# Swapping residues in an antibody against a DUF3303 domain-containing protein

The target is a DUF3303 domain-containing protein: MTNRIKFIWDFHGPNGKPTAEHHIKHLGEFVEAKNLQNTILGVEQITPNHHIAFLVVDKELMDSLRAILKPNRGQYYEEE

The starting antibody Fv: VH: QITLKESGPTLVKPTQTLTLTCTFSGFSLSTPDVAVSWIRQPPGKALEWLASIMSIDWRDYNPSLKSRLTVTKDTSKNQVVLTMTNMDPVDTATYYCARIYLTTLDYWGQGTLVTVSS VL: DIQMTQSPSSLSTSVGDRVTITCRASQDFGGRLAWYQQKPGKAPKLLIYDASNLQSGVASRFSGSGSGTDFTFTISSLQPEDVATYFCQQYEDLPPTFGQGTKLEIK

Predicted starting complex, target first:
Amino acid sequence: MTNRIKFIWDFHGPNGKPTAEHHIKHLGEFVEAKNLQNTILGVEQITPNHHIAFLVVDKELMDSLRAILKPNRGQYYEEE
Amino acid sequence: QITLKESGPTLVKPTQTLTLTCTFSGFSLSTPDVAVSWIRQPPGKALEWLASIMSIDWRDYNPSLKSRLTVTKDTSKNQVVLTMTNMDPVDTATYYCARIYLTTLDYWGQGTLVTVSS
Amino acid sequence: DIQMTQSPSSLSTSVGDRVTITCRASQDFGGRLAWYQQKPGKAPKLLIYDASNLQSGVASRFSGSGSGTDFTFTISSLQPEDVATYFCQQYEDLPPTFGQGTKLEIK
Repeated sequence: MTNRIKFIWDFHGPNGKPTAEHHIKHLGEFVEAKNLQNTILGVEQITPNHHIAFLVVDKELMDSLRAILKPNRGQYYEEE
Repeated sequence: QITLKESGPTLVKPTQTLTLTCTFSGFSLSTPDVAVSWIRQPPGKALEWLASIMSIDWRDYNPSLKSRLTVTKDTSKNQVVLTMTNMDPVDTATYYCARIYLTTLDYWGQGTLVTVSS
Repeated sequence: DIQMTQSPSSLSTSVGDRVTITCRASQDFGGRLAWYQQKPGKAPKLLIYDASNLQSGVASRFSGSGSGTDFTFTISSLQPEDVATYFCQQYEDLPPTFGQGTKLEIK
């Protein structure tokens, strides 16, 4: 069973959504440049004034990618 | 209602190991976006972050103290334990545990003063 | 490590006055900066996060601003219950680091 980690970046305030969307573009460029497999990218609204960008990666990559990308926090990714 | 409380010895001799327990209620470390952090404040000095622990295998330590620190958790007991080895009088401080929620320290324990002396 | 330097180290002013405290970082960071209030014998209380966002339940007279290396905390009209020491904290880079504090007193 493959465990994946969801890296999360938090963006607050009225510019939260466009800032999260901009961050996702940078994450996408990184994923492509490093040829990362088994990834999921997205933006979510937590509240009207709180948006997140996220990147799901294989758990084996957690320590190396956390050091490079510096997400604010992380969770185990729950498969649907 | 979210609360945290530090417990452990208030007097430790130089070279001994300090073990502090944070017992909390009103939240669980199995909850996403939550962590517990240890912070200390020497008398009259700035707060110093020591360590944090999350439900995932993220344990972070202050690099200047990393060789002396261990943080562990017992999610079923709502406890986090800090161990700090080779205590010295300069480690005399009030030790706090605090909740991290969405990256900020939003709830703090009352703190416990630990004195290190002969 | 990112060093946080507060000024002034202490401040004495009158009820109703505007209070300004500054926090300067040793290098640019992403602006994840918090302000805490600590009363004697008590744990710190979070007032401001992400430089300018007011924590829920905190009075509107408290505000924060700034970016880059220079951050400002303001009390628009000082109240008697605001006597405390105030700390900034960066939480962008490990280790998170705190300013040395500003002790606020009433004349």

All structures and effects described here are predictions from a structural model, plausible but never measured.

## HC I56R + W58E

Antibody residues are marked HC (heavy chain) or LC (light chain) and numbered sequentially along each chain. HC I56 rests on the target's G74, Q75 and Y76, and HC W58 on its F7, M62, R66, R73 and G74. What is the expected affinity change when they become arginine and glutamate?

A large decrease, with no reliable pose. Charges probably suit this partly nonpolar patch poorly. The starting design remains the template, the best design so far, on which each variant is built.

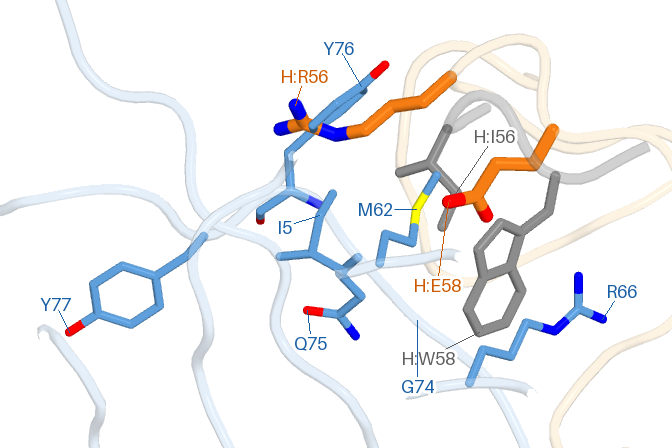
HC I56R + W58E is laid onto the template's pose, with old side chains gray, new ones orange, and target residues including M62, R66 and Y76 blue. Throughout, dashed lines are the polar contacts of just the one model drawn; only those that persist from model to model count as bonds in the text.

## HC R59I

HC R59, in CDR-H2, has no lasting contact with the target. Will the target be bound less tightly with isoleucine here?

No, it is predicted to be bound far more tightly, and this variant becomes the template. HC I59 only grazes target R66, but other contacts shift: HC W58 reaches target N72, for instance, while HC P32 leaves target Q75. Removing a positive charge near the target's arginine may help, though the contacts don't explain so large a gain.

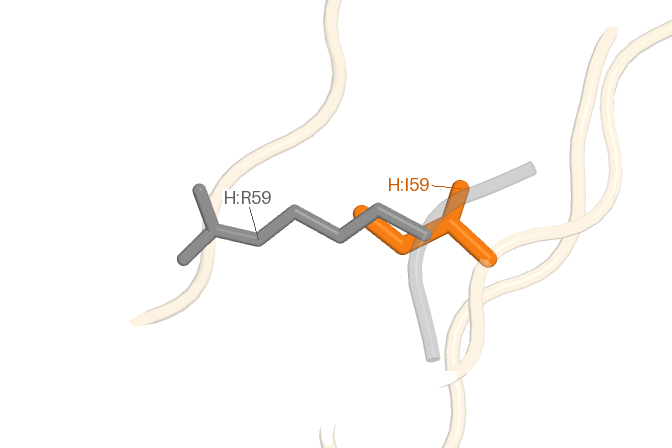
HC R59I is shown with no target residue close enough to draw.

## HC M54W + W58E

HC M54 lies against target R73 and G74, which HC W58 also covers. How does a variant with tryptophan at 54 and glutamate at 58 compare with the template?

It is predicted to bind far more weakly, and the model cannot place it with confidence. A new tryptophan nearby apparently cannot stand in for the one removed.

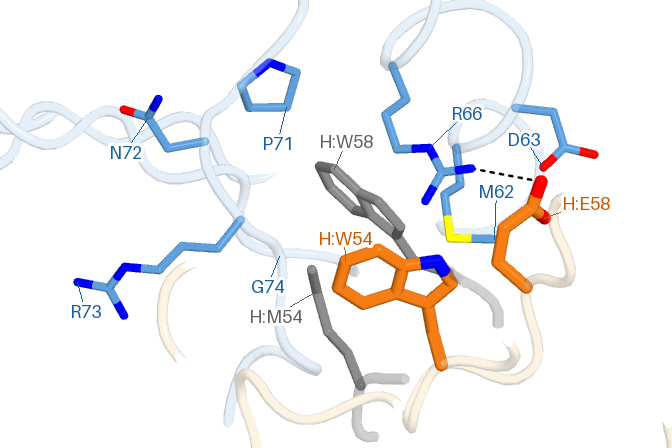
HC M54W + W58E appears with target M62, D63, R66 and P71 through G74.

## HC D33Y + LC D50N

HC D33 forms a salt bridge with target R73 and a backbone hydrogen bond with Q75. LC D50 hydrogen-bonds to target H12. What affinity change is expected from replacing both aspartates?

A steep drop, without a trustworthy pose. Losing the salt bridge is a plausible cause, but either swap could be responsible.

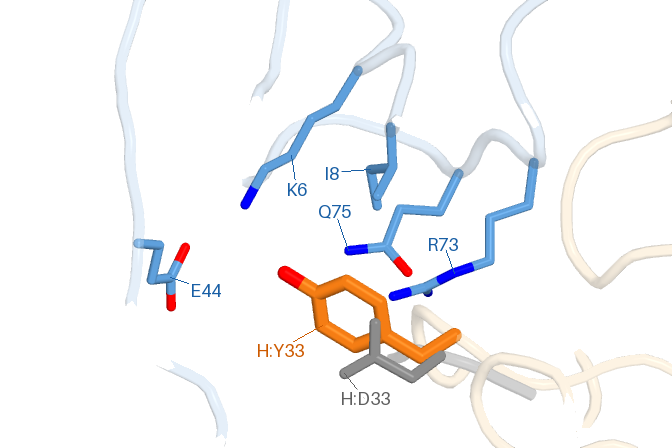
HC D33Y is overlaid on the template's pose beside target K6, I8, E44, R73 and Q75.

## HC S55L

HC S55 only brushes target Q75 and Y76. Does leucine here loosen the antibody's hold?

No, the modelled hold is tighter, and the swap joins the template. HC L55 settles against target Y76, whose aromatic ring probably suits a nonpolar partner better than a small, polar serine.

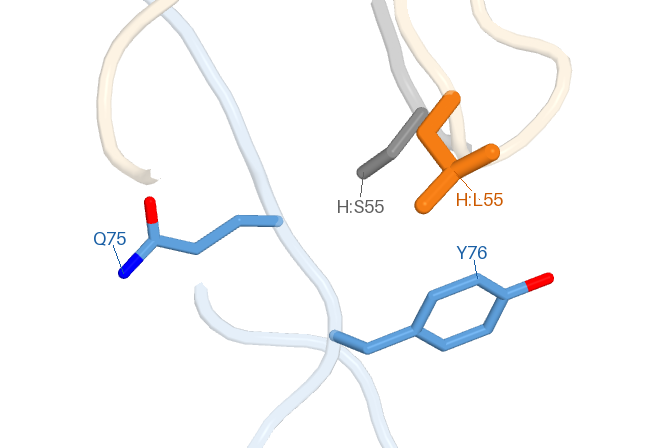
HC S55L is drawn next to target Q75 and Y76.

## HC I56W + D57Y

HC I56 now touches target I5, M62 and G74 through Y76, while HC D57 forms a salt bridge with target K59. How does binding compare when both become aromatic?

It is computed to be much weaker, and no dependable pose emerges. The rings may be too bulky for the site, and tyrosine also gives up the charge pairing.

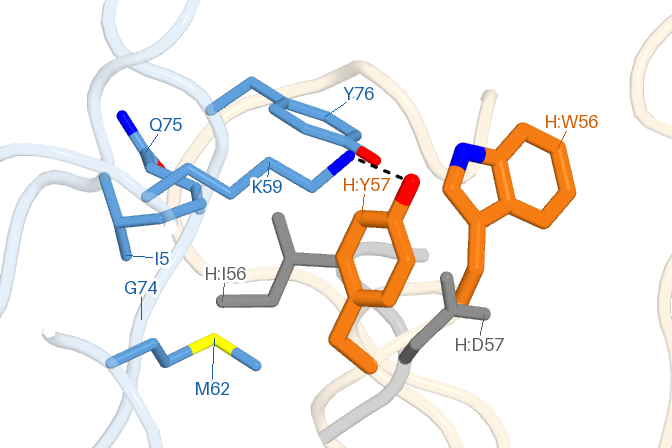
HC I56W + D57Y is shown with target I5, K59, M62 and G74 through Y76.

## HC M54Y

HC M54 sits against the target strand at R73 and G74. What should happen to affinity with tyrosine in its place?

A decrease is predicted. HC Y54 keeps the contact with target R73 but loses G74, suggesting that flexible methionine follows this surface better than a rigid ring does.

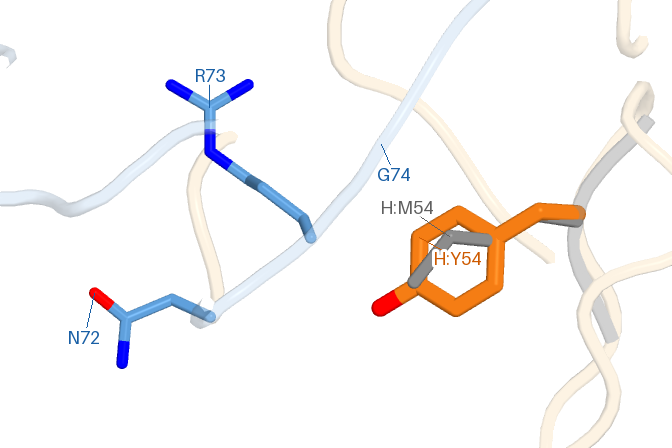
HC M54Y appears beside target N72, R73 and G74.

## HC D57K + W58E

HC D57 pairs with target K59, and HC W58 spreads across target F7, M62, R66 and P71 through G74. Will lysine and glutamate make binding less tight?

Yes, far less tight in the prediction, and the pose is uncertain. Lysine could repel target K59 while glutamate gives up the ring's packing, but this variant cannot separate the two effects.

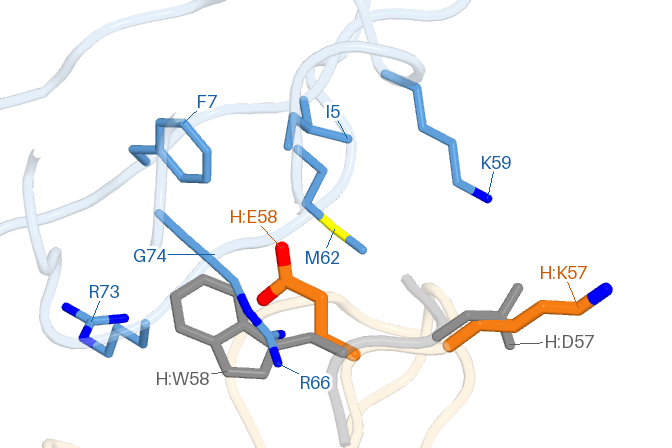
HC D57K + W58E is laid onto the template's pose among target residues including F7, K59, R66 and R73.

## LC R32A + N53D

In the current template, LC R32 hydrogen-bonds to target N72 and the backbone of target D10. LC N53 has no regular partner. How does the variant with alanine and aspartate compare?

It is predicted to bind far more tightly and becomes the template. LC A32, LC Y91 and HC T103 gather around target H12, while LC D53 and LC S52 hydrogen-bond to target N49. Meanwhile, HC D57 loses target K59 and HC L102 leaves target H50.

Trimming the arginine may let the antibody close in on the target's histidine, and the aspartate may anchor the N49 loop. Neither swap can be credited alone.

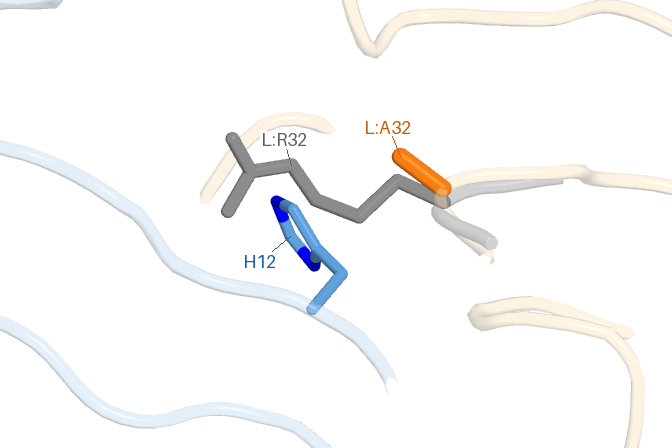
LC R32A is shown by target H12, with the previous binder laid onto the new pose.

## LC G30N

LC G30 skims the target loop at H12, G13 and P14. What is the expected affinity change with asparagine?

None to speak of, so the template stays. LC N30 makes only glancing contact with target H12 and G13, probably too little to matter. The bond from LC S52 to target N49 disappears at no evident cost.

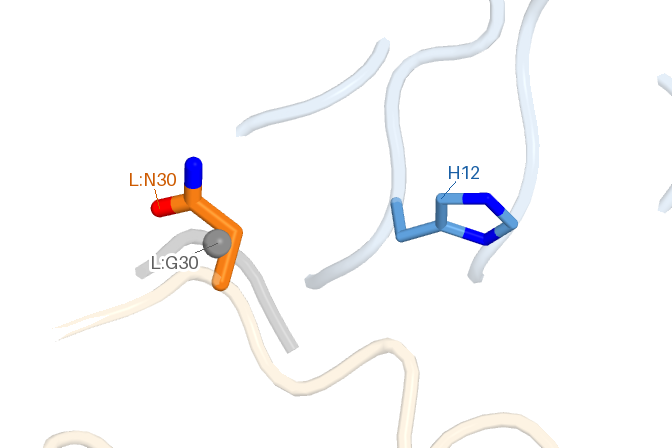
LC G30N is drawn with target H12.

## HC W58S + LC E92L

HC W58 covers target F7, R66 and P71 through G74, whereas LC E92 just reaches target H12. Is the target held less tightly after swaps to serine and leucine?

Yes, much less tightly, the model predicts. Neither new residue keeps a stable contact, and HC D60 loses its salt bridge to target R66. The missing tryptophan is the likelier cause, given how much it touched, though both swaps may contribute.

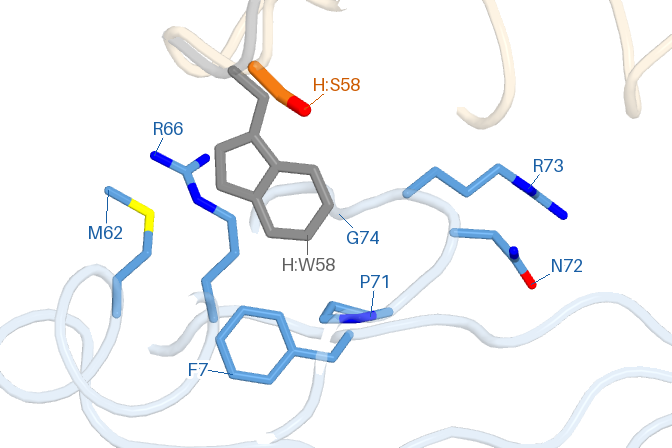
HC W58S appears with target F7, M62, R66 and P71 through G74.

## HC D33Q + LC D53T

HC D33 forms its salt bridge with target R73, and LC D53 hydrogen-bonds to target N49. How do glutamine and threonine compare?

They give weaker predicted binding. HC Q33 hydrogen-bonds to target R73 and Q75 but cannot form a salt bridge. LC T53 scarcely reaches target N49, and LC S52 lets go of it. Poorer polar pairing at either site could explain the decline.

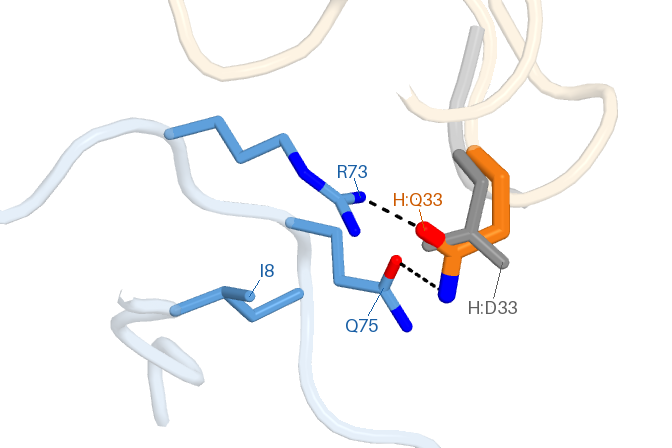
HC D33Q is shown beside target I8, R73 and Q75.

## LC G31L

LC G31 makes faint contact with target H12. What affinity change is expected from leucine?

Essentially none, and the template is kept. LC L31 leans on target G13, but LC S52 loses its bond to target N49, so small gains and losses may cancel.

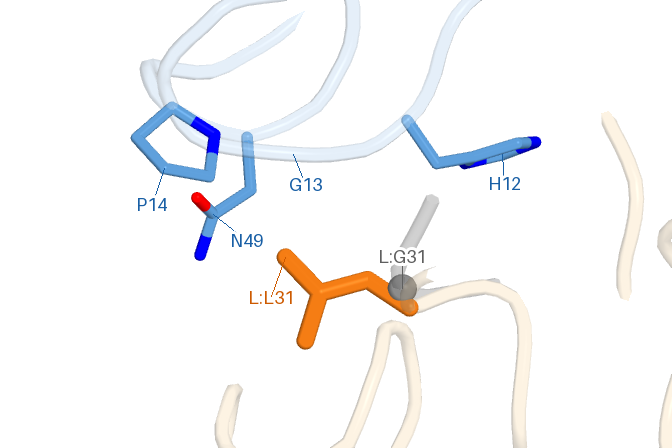
LC G31L is drawn with target H12, G13, P14 and N49.

## HC D33E + LC G31Y

HC D33 engages target R73 and Q75, while LC G31 lies at the edge of target H12. Will glutamate and tyrosine weaken binding?

No, it is predicted to be about equally tight, and the template stands. HC E33 preserves the salt bridge and backbone hydrogen bond, suggesting that charge matters more here than length. LC Y31 lies across target H12, G13 and P14 with no net benefit, and LC S52 again loses target N49.

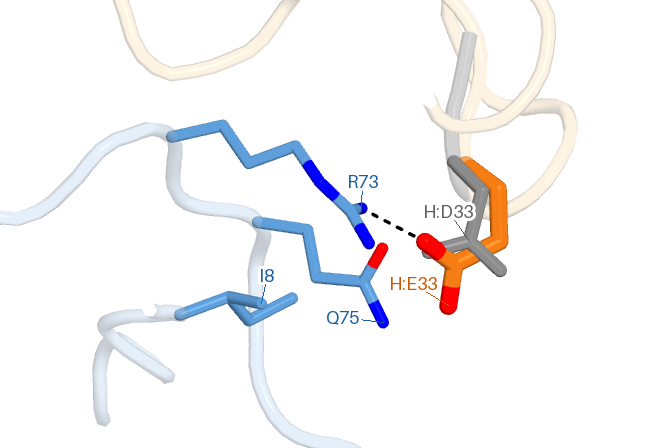
HC D33E appears next to target I8, R73 and Q75.

## LC G30V

LC G30 lightly touches target H12 through P14. How does a valine variant bind compared with the template?

About the same in the model, so glycine stays. LC V30 merely brushes target H12 and G13, and the LC S52 bond to target N49 drops out. As with asparagine, the side chain seems too peripheral to contribute.

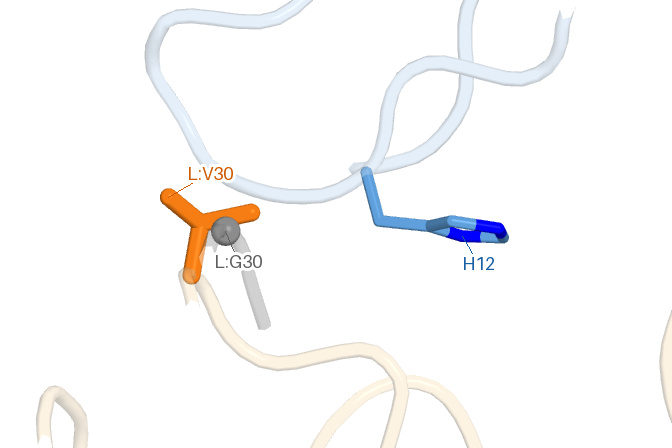
LC G30V is shown with target H12.

## HC W58E

HC W58 presses against target F7, R66 and P71 through G74. What is the expected affinity change when glutamate is the only swap?

A large decrease, with no convincing pose. Although target arginines are close, an acid apparently cannot replace the ring's broad packing. This swap could by itself account for the losses in the earlier variants containing it, so their other swaps cannot be judged.

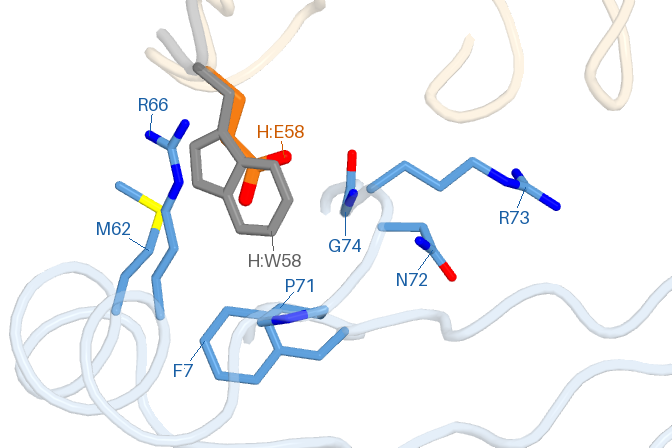
HC W58E is overlaid on the template's pose with target F7, M62, R66 and P71 through G74.

## HC I56V

HC I56 contacts target I5, M62 and G74 through Y76. Will the shorter valine hold the target less tightly?

No, the predicted hold is about equal, and the template is unchanged. HC V56 loses only target I5, suggesting that this contact is dispensable.

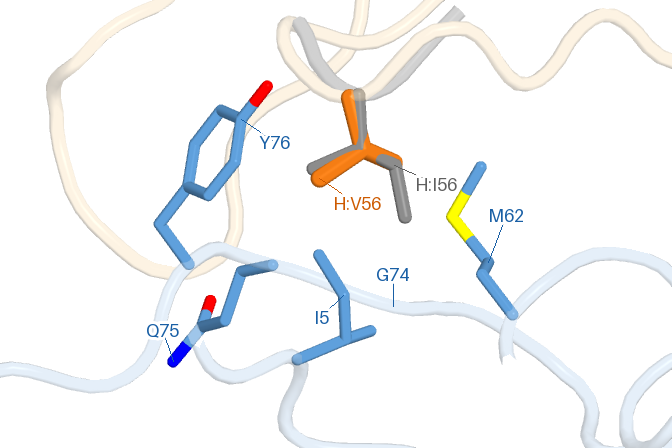
HC I56V is drawn among target I5, M62, G74, Q75 and Y76.

## What this target wants from a binder

The best design carries HC S55L + R59I and LC R32A + N53D, and is predicted to bind far more tightly than the start, with a confidently modelled interface.

Its sequence: VH: QITLKESGPTLVKPTQTLTLTCTFSGFSLSTPDVAVSWIRQPPGKALEWLASIMLIDWIDYNPSLKSRLTVTKDTSKNQVVLTMTNMDPVDTATYYCARIYLTTLDYWGQGTLVTVSS VL: DIQMTQSPSSLSTSVGDRVTITCRASQDFGGALAWYQQKPGKAPKLLIYDASDLQSGVASRFSGSGSGTDFTFTISSLQPEDVATYFCQQYEDLPPTFGQGTKLEIK

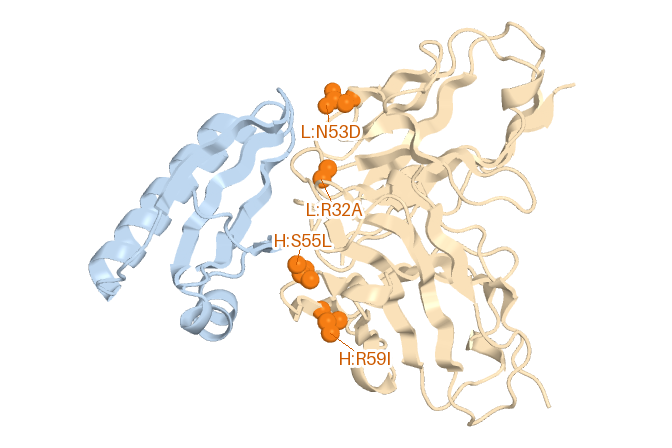
The whole final complex shows the target in pale blue and the binder in pale orange, with side chains that differ from the start as orange spheres.

The predictions favor a hydrophobic CDR-H2 against the target strand from N72 to Y76 and the neighboring F7, M62 and R66. Tryptophan at HC 58 is the centerpiece, supported by flexible methionine at HC 54, leucine at HC 55, and isoleucine or valine at HC 56. Isoleucine is preferred to arginine at HC 59, despite making little contact.

Around that core, the favored design pairs acids with the target's arginines: HC 33 with R73, and HC 60, which was never varied, with R66. Alanine at LC 32 and aspartate at LC 53 are favored together, meeting target H12 and N49 respectively, while LC D50 hydrogen-bonds to that same histidine.

The predictions argue against an acid at HC 58 or tyrosine at HC 54. From paired swaps, and so less certainly, they also discourage serine at HC 58, bulky rings at HC 56 and 57, and removing the charge at HC 33. Larger side chains at LC 30 and 31 are tolerated but bring no predicted gain.